The target is an archaeal Roadblock/LAMTOR2 domain-containing protein: MEGPKQELPDILFLVLHEGGTLIYAYPPIGKQGHSLASLVSAISALGEQLLGKTEEVSHTSVGKYTVSFLQQGEVIYSLFISKKCEGDFRGLLLTLSDLVRSDFPAQISDGILEMEGGTEDLTRNIEGTIKTYRRLLK

The starting design is a 67-residue minibinder with three helices: SVREELRRLQRRIEEHLDGPIPTEEEAEEMGAELPRLVRADPGLPLEDVMRAAAGIMLPMIAVVRNN

Predicted structure:
Amino acid sequence: MEGPKQELPDILFLVLHEGGTLIYAYPPIGKQGHSLASLVSAISALGEQLLGKTEEVSHTSVGKYTVSFLQQGEVIYSLFISKKCEGDFRGLLLTLSDLVRSDFPAQISDGILEMEGGTEDLTRNIEGTIKTYRRLLK
Amino acid sequence: SVREELRRLQRRIEEHLDGPIPTEEEAEEMGAELPRLVRADPGLPLEDVMRAAAGIMLPMIAVVRNN
Repeated sequence: MEGPKQELPDILFLVLHEGGTLIYAYPPIGKQGHSLASLVSAISALGEQLLGKTEEVSHTSVGKYTVSFLQQGEVIYSLFISKKCEGDFRGLLLTLSDLVRSDFPAQISDGILEMEGGTEDLTRNIEGTIKTYRRLLK
Repeated sequence: SVREELRRLQRRIEEHLDGPIPTEEEAEEMGAELPRLVRADPGLPLEDVMRAAAGIMLPMIAVVRNN
């Protein structure tokens, strides 16, 4: 019997630490998601393979998604875009990563998940950026 | 070979992308395999490792959002 399918978002932005930590996600996920062993394992494998090799955007195809990664220091920015929404995903990833670095430079640098004052302003700015990206798709 | 094992892992991942969300046990099994393969063969193509890692992350996000 086929199990239930969960629709994934058209655009998913993740901020990862190379050691296996999920620092931030948009759309937001539950707190339990940050500690799932399979997620930690996948992030760690990615970090080991990237190992500071490039600050340029790399991408691949996974199912219906184009997935791109950008490593800056110990932080990996990742963007999952459904192919039906595909446009300048490199530009979008660069813009989103800049938002994170502007708001949380010290916390991101140390790989610490804890953020003073929460992430509401960051999430609002990311949401606005994604809405602009979607509006400019034709 | 390790590359053949990675290709088999990728096929399993893709079956879950098009089909039912994996159980937590299935996801942990797939997730644990990738670091083992990367350590066994550091010369694995970066694109293939990225594809597998992304493929494991996607269904895990779906699992946690069900909560």

The site spans a helical stretch of the target from His34 to Leu50, strands carrying Leu16, Tyr65, Phe69 and Phe80, and loops around Leu8 and Ile29. All structures and outcomes here come from computation, not measurement. Each trial makes substitutions in the parent, the best binder so far.

## Trial 1

Binder Asp18 has no steady target contact, while Val64 rests against target Ile29, Gly33 and Leu36. What does D18E+V64I do?

Prediction: The variant is predicted to bind better and becomes the parent. Ile64 keeps target Ile29 and Leu36, and Glu18 still has no steady partner. Binder Met57 gains target Ala42 and Ile43, although binder Arg39 loses its salt bridge to target Glu48. Closer hydrophobic packing may explain the gain.

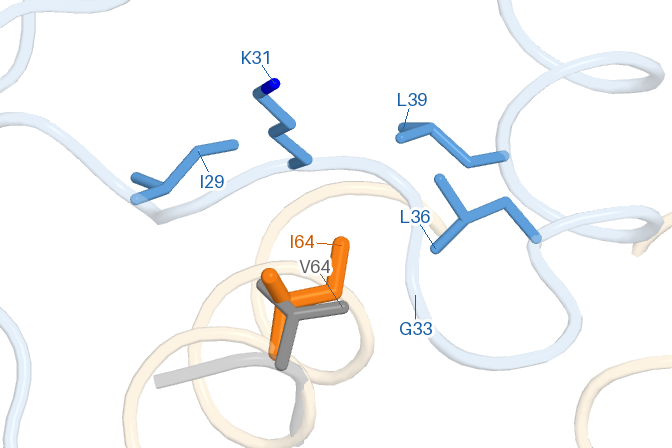
V64I near target Ile29 and Leu36, with the old side chain gray, the new one orange and target residues blue. Only one of the repeated predictions is pictured each time, with dashes for its possible hydrogen bonds; only those that persist from model to model count as bonds in the text.

## Trial 2

Binder Ile56 touches target Ser38 and Ala42. Binder Arg65 hydrogen-bonds to the backbone of target Pro28 and leans on Ile29. How does I56V+R65Q fare?

Prediction: It is predicted to bind worse, so the parent stays. Val56 keeps only target Ala42, and Gln65 loses the hydrogen bond, perhaps because it is too short in this pose.

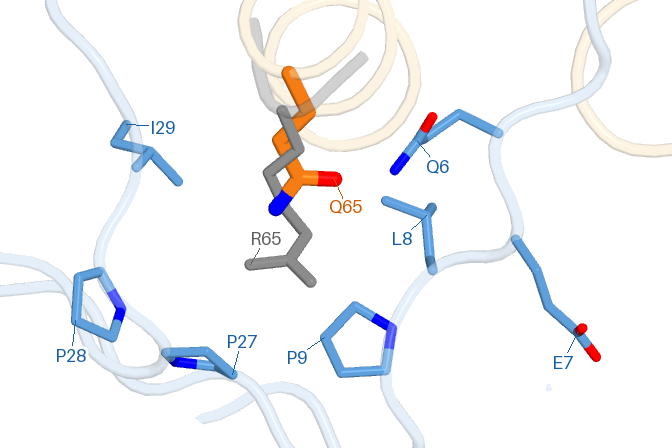
R65Q beside target Leu8, Pro28 and Ile29.

## Trial 3

Binder Glu24 meets target His34, Ile56 meets target Ser38 and Ala42, and Leu58 sits among target Leu8, Val62, Tyr65 and Phe80. What follows from E24Q+I56T+L58E?

Prediction: This design is predicted to bind far worse and is dropped. No reliable pose emerges, so its contacts are unknown. Burying a charge in Leu58's hydrophobic pocket is a plausible cause.

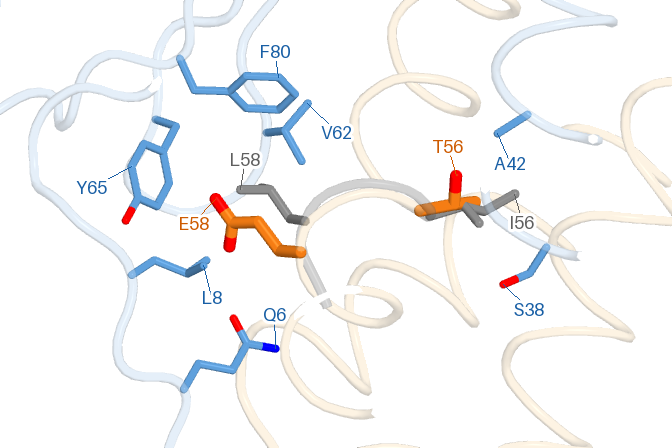
L58E and I56T laid onto the parent's pose, near target Ala42, Tyr65 and Phe80.

## Trial 4

Binder Leu34, in helix 2, touches target Ala45, and the loop backbone at Leu44 hydrogen-bonds to target Gln49. What is the effect of L34S+L44M?

Prediction: The parent stays, as the variant is predicted to bind far worse and cannot be placed with confidence. Methionine retains the same backbone groups, so suspicion falls on serine, which may weaken packing at the interface or within the binder.

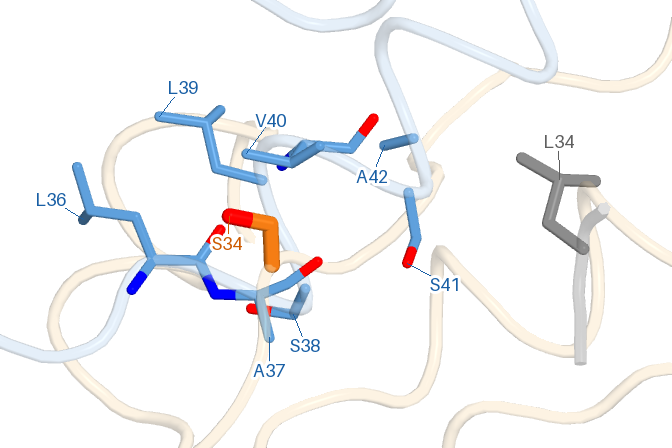
L34S laid onto the parent's pose, near target Ser41 and Ala42.

## Trial 5

Binder Leu17, in helix 1, touches target Val62, and Arg65 holds target Pro28 and Ile29. How does L17M+R65N compare?

Prediction: It is predicted to bind worse and is set aside. Met17 keeps the old contact, but Asn65 only grazes the target loop. The missing backbone hydrogen bond probably contributes.

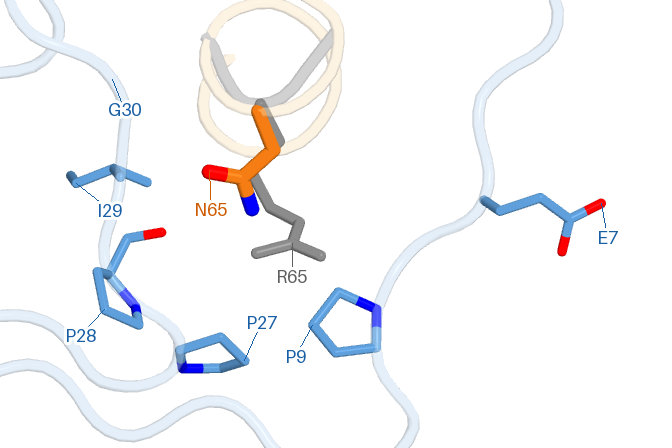
R65N beside target Pro28 and Ile29.

## Trial 6

In a binder loop, Leu44 hydrogen-bonds to target Gln49 and Pro45 brushes it. Binder Leu58 fills the pocket by target Tyr65 and Phe80. What happens with L44A+P45L+L58Q?

Prediction: Predicted to bind far worse, the variant has no dependable pose and is discarded. A polar group in the pocket, a reshaped loop, or both could be responsible.

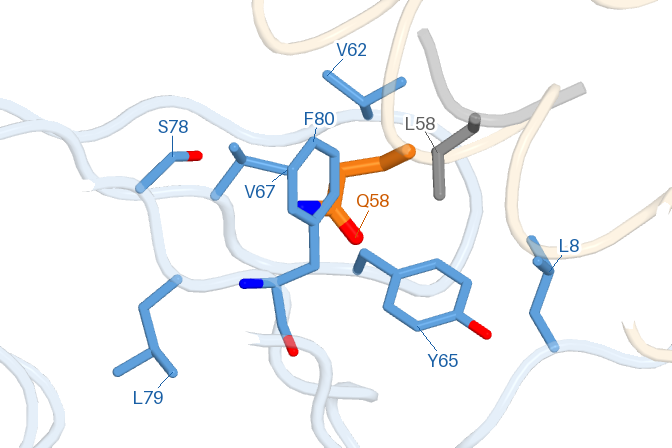
L58Q laid onto the parent's pose, near target Leu8, Tyr65 and Phe80.

## Trial 7

Binder Met57 reaches target Leu16, Leu39, Ala42, Ile43 and Phe80, while Ile64 covers target Ile29 and Leu36. What does M57A+I64D do?

Prediction: The pair is predicted to bind far worse and is not kept. Ala57 retains only target Leu39, and Asp64 shifts to hydrogen-bond with the backbone of target Gly30 and Gln32. Those bonds apparently cannot repay the lost hydrophobic burial.

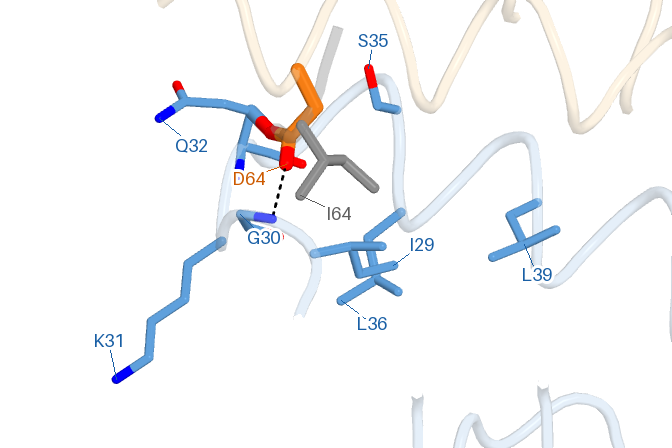
I64D near target Ile29, Gly30 and Gln32.

## Trial 8

Binder Glu28 skims target Ala37 and Ser38, and Ile64 lies against target Ile29 and Leu36. How does E28M+I64M fare?

Prediction: Predicted binding is about the same, and the parent stays. Both methionines keep the old contacts, suggesting that position 64 accepts different hydrophobic shapes.

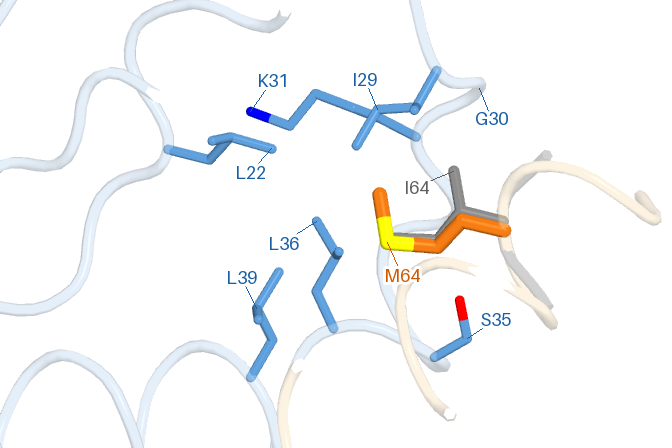
I64M beside target Ile29 and Leu36.

## Trial 9

Binder Ile21, in a loop, touches target Gln6, and Arg65 bonds to the backbone of target Pro28. What follows from I21L+R65K?

Prediction: The variant is predicted to bind worse and is dropped. Leu21 keeps its contact, but Lys65 loses the hydrogen bond. Positive charge alone seems unable to replace arginine's reach and bonding geometry.

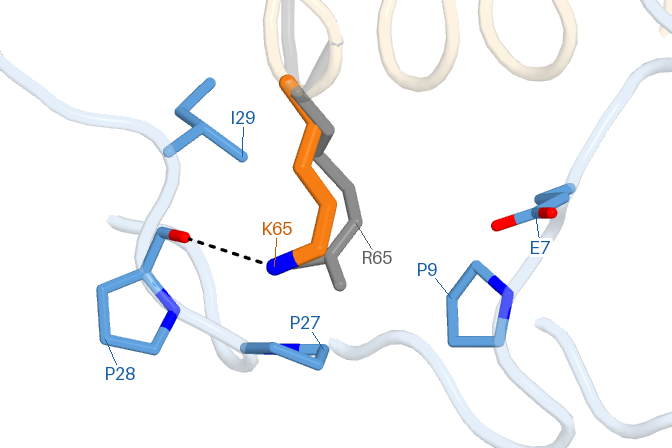
R65K beside target Pro28 and Ile29.

## Trial 10

Binder Met57 nestles between the target's helix and strands, and Ile64 touches target Ile29 and Leu36. What is the effect of M57A+I64V?

Prediction: This design is predicted to bind far worse, leaving the parent in place. Val64 keeps both contacts, whereas Ala57 hardly reaches target Leu39 and Phe80. The space vacated by methionine is the likelier cause.

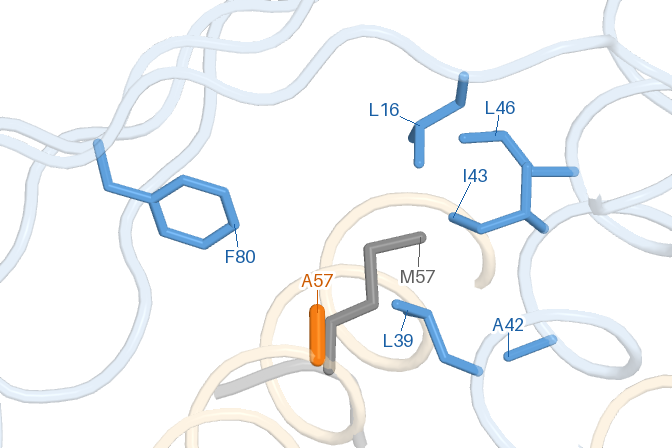
M57A among target Leu16, Leu39, Ile43 and Phe80.

## Trial 11

Binder Gly31 lies near target Ser38 and Ser41, Leu46 touches target Gln49, Leu50 and Lys53, and Asn66 grazes target Glu7. How does G31N+L46H+N66W compare?

Prediction: It is predicted to bind far worse and is discarded. Asn31 bonds to the backbone of target Ser38 and Ala42, His46 loses target Lys53, and Trp66 meets target Gln6. Binder Met57, Leu58 and Ala62 shed some packing, but the contacts do not clearly explain so large a drop.

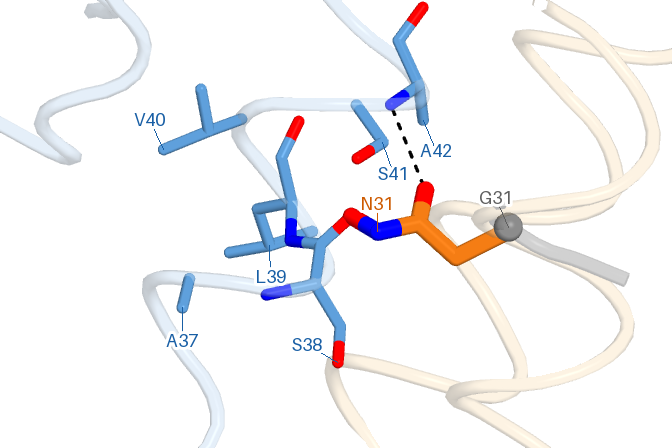
G31N beside target Ser38, Ser41 and Ala42.

## Trial 12

Binder Pro35, in helix 2, rests on target Ser41 and Ala45, and Ile56 on target Ser38 and Ala42. What happens with P35L+I56V?

Prediction: The variant becomes the parent, since it is predicted to bind better. Leu35 spans target Ser44, Ala45 and Glu48, Val56 keeps target Ala42, and binder Arg39 regains its salt bridge. Leucine's broader coverage of the target helix is a likely reason, though neither substitution is tried alone.

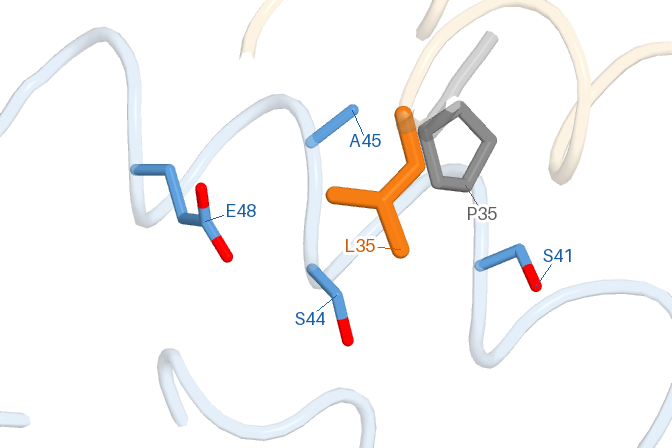
P35L against target Ser44, Ala45 and Glu48.

## Trial 13

Binder Ala54 faces target Val67 and Phe80, and Leu58 touches target Leu8, Tyr65 and Phe80. What does A54Y+L58W do?

Prediction: It is predicted to bind worse and is not kept. Tyr54 adds target Leu46, Phe69 and a hydrogen bond to Ser78, while Trp58 adds target Pro9 and Leu12. Despite these contacts, the large rings may crowd a surface that already fits closely.

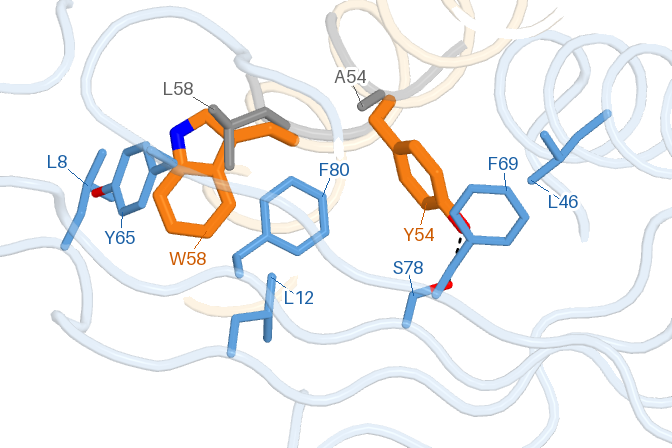
A54Y and L58W near target Tyr65, Phe69, Ser78 and Phe80.

## Trial 14

Binder Val2 and Gln10, in helix 1, have no steady target contacts. Binder Arg65 now lies against target Pro9, Pro27 and Ile29 without its earlier hydrogen bond. How does V2T+Q10N+R65Q fare?

Prediction: This variant is predicted to bind better and becomes the parent. Gln65 hydrogen-bonds to the backbone of target Pro27, and binder Glu47 gains a backbone bond to target Thr60. Here R65Q adds a bond, whereas in trial 2 it removes one, which may explain the reversal. Thr2 and Asn10 remain off the interface but could act indirectly.

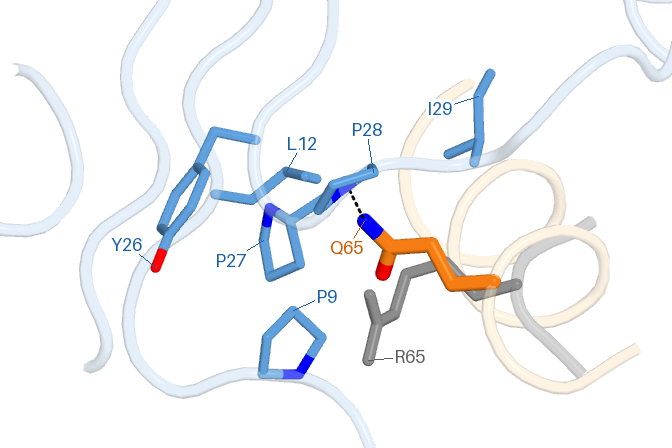
R65Q beside target Pro27 and Ile29.

## Trial 15

Binder Leu35 covers target Ser41, Ser44 and Ala45, and Met50 lies across target Ser58, His59, Thr60 and Phe69. What follows from L35I+M50Q?

Prediction: The parent stays, because this pair is predicted to bind worse. Ile35 trades target Ser41 for Glu48. Gln50 bonds to target Ser58 but sits against target Leu46 and Phe69, where burying an amide is probably costly.

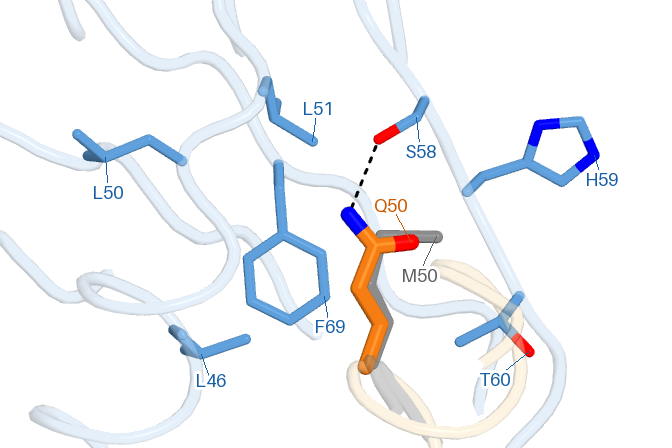
M50Q near target Leu46, Ser58 and Phe69.

## Trial 16

Binder Leu35 lies along the target helix, and Leu58 touches target Tyr65 and Phe80. What is the effect of L35A+L58F?

Prediction: It is predicted to bind far worse and is dropped. Ala35 scarcely reaches target Ser41 and Ala45, while Phe58 adds target Leu8, Pro9 and Leu12. Lost helix packing, aromatic crowding, or both may be responsible.

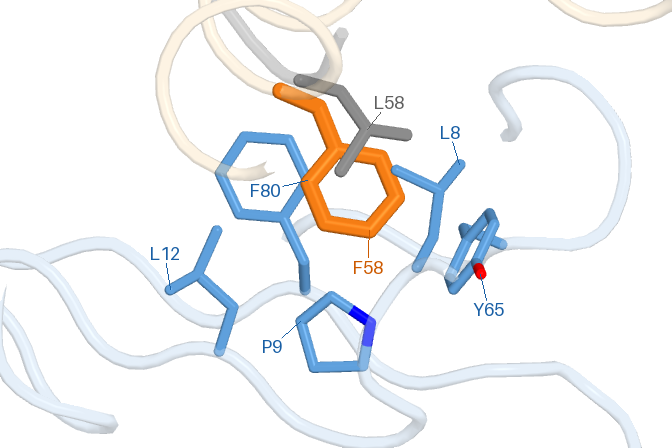
L58F among target Leu8, Leu12, Tyr65 and Phe80.

## Trial 17

In helix 2, binder Glu24 touches target Ser38, and Ala32 brushes target Ser41. How does E24Q+A32N compare?

Prediction: Predicted binding is essentially unchanged, so the parent stays. Gln24 loosens its contact, while Asn32 hydrogen-bonds to target Ser41. Such a bond may gain little over bonding to water.

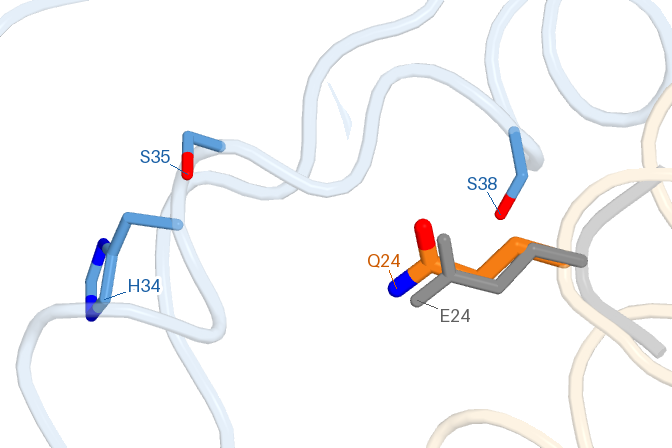
E24Q near target His34, Ser35 and Ser38.

## The design and the target

The best design comes from trial 14, carries V2T+Q10N+D18E+P35L+I56V+V64I+R65Q, and is predicted to bind far better than the start: STREELRRLNRRIEEHLEGPIPTEEEAEEMGAELLRLVRADPGLPLEDVMRAAAGVMLPMIAVIQNN

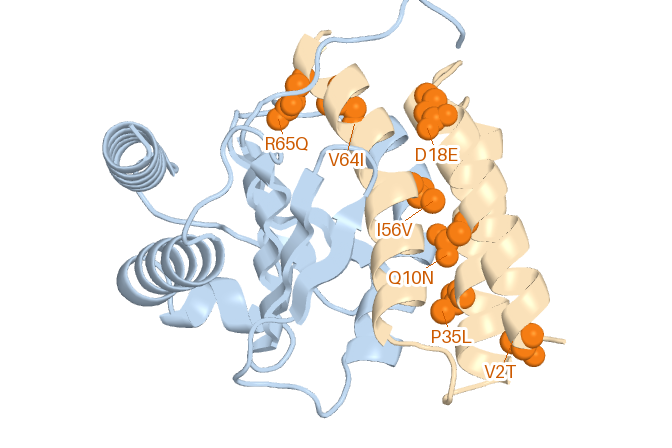
The final complex, with the target pale blue, the binder pale orange and side chains that differ from the start as orange spheres.

Because substitutions come in groups, individual roles are inferred. The predictions favor a hydrophobic face on binder helix 3: methionines at 50 and 57, a small alanine at 54, leucine at 58, and isoleucine or methionine at 64. On helix 2, they favor Leu34 and Leu35 against the target helix, with Arg39 paired to target Glu48. At binder position 65, they favor a donor that reaches the target's loop backbone, arginine or glutamine depending on the parent.

The predictions disfavor designs that shrink binder residues 34, 35 or 57, put polar groups at 50 or 58 or a charge at 64, or place aromatic rings at 54 and 58. Extra hydrogen bonds do not appear to make up for lost hydrophobic fit.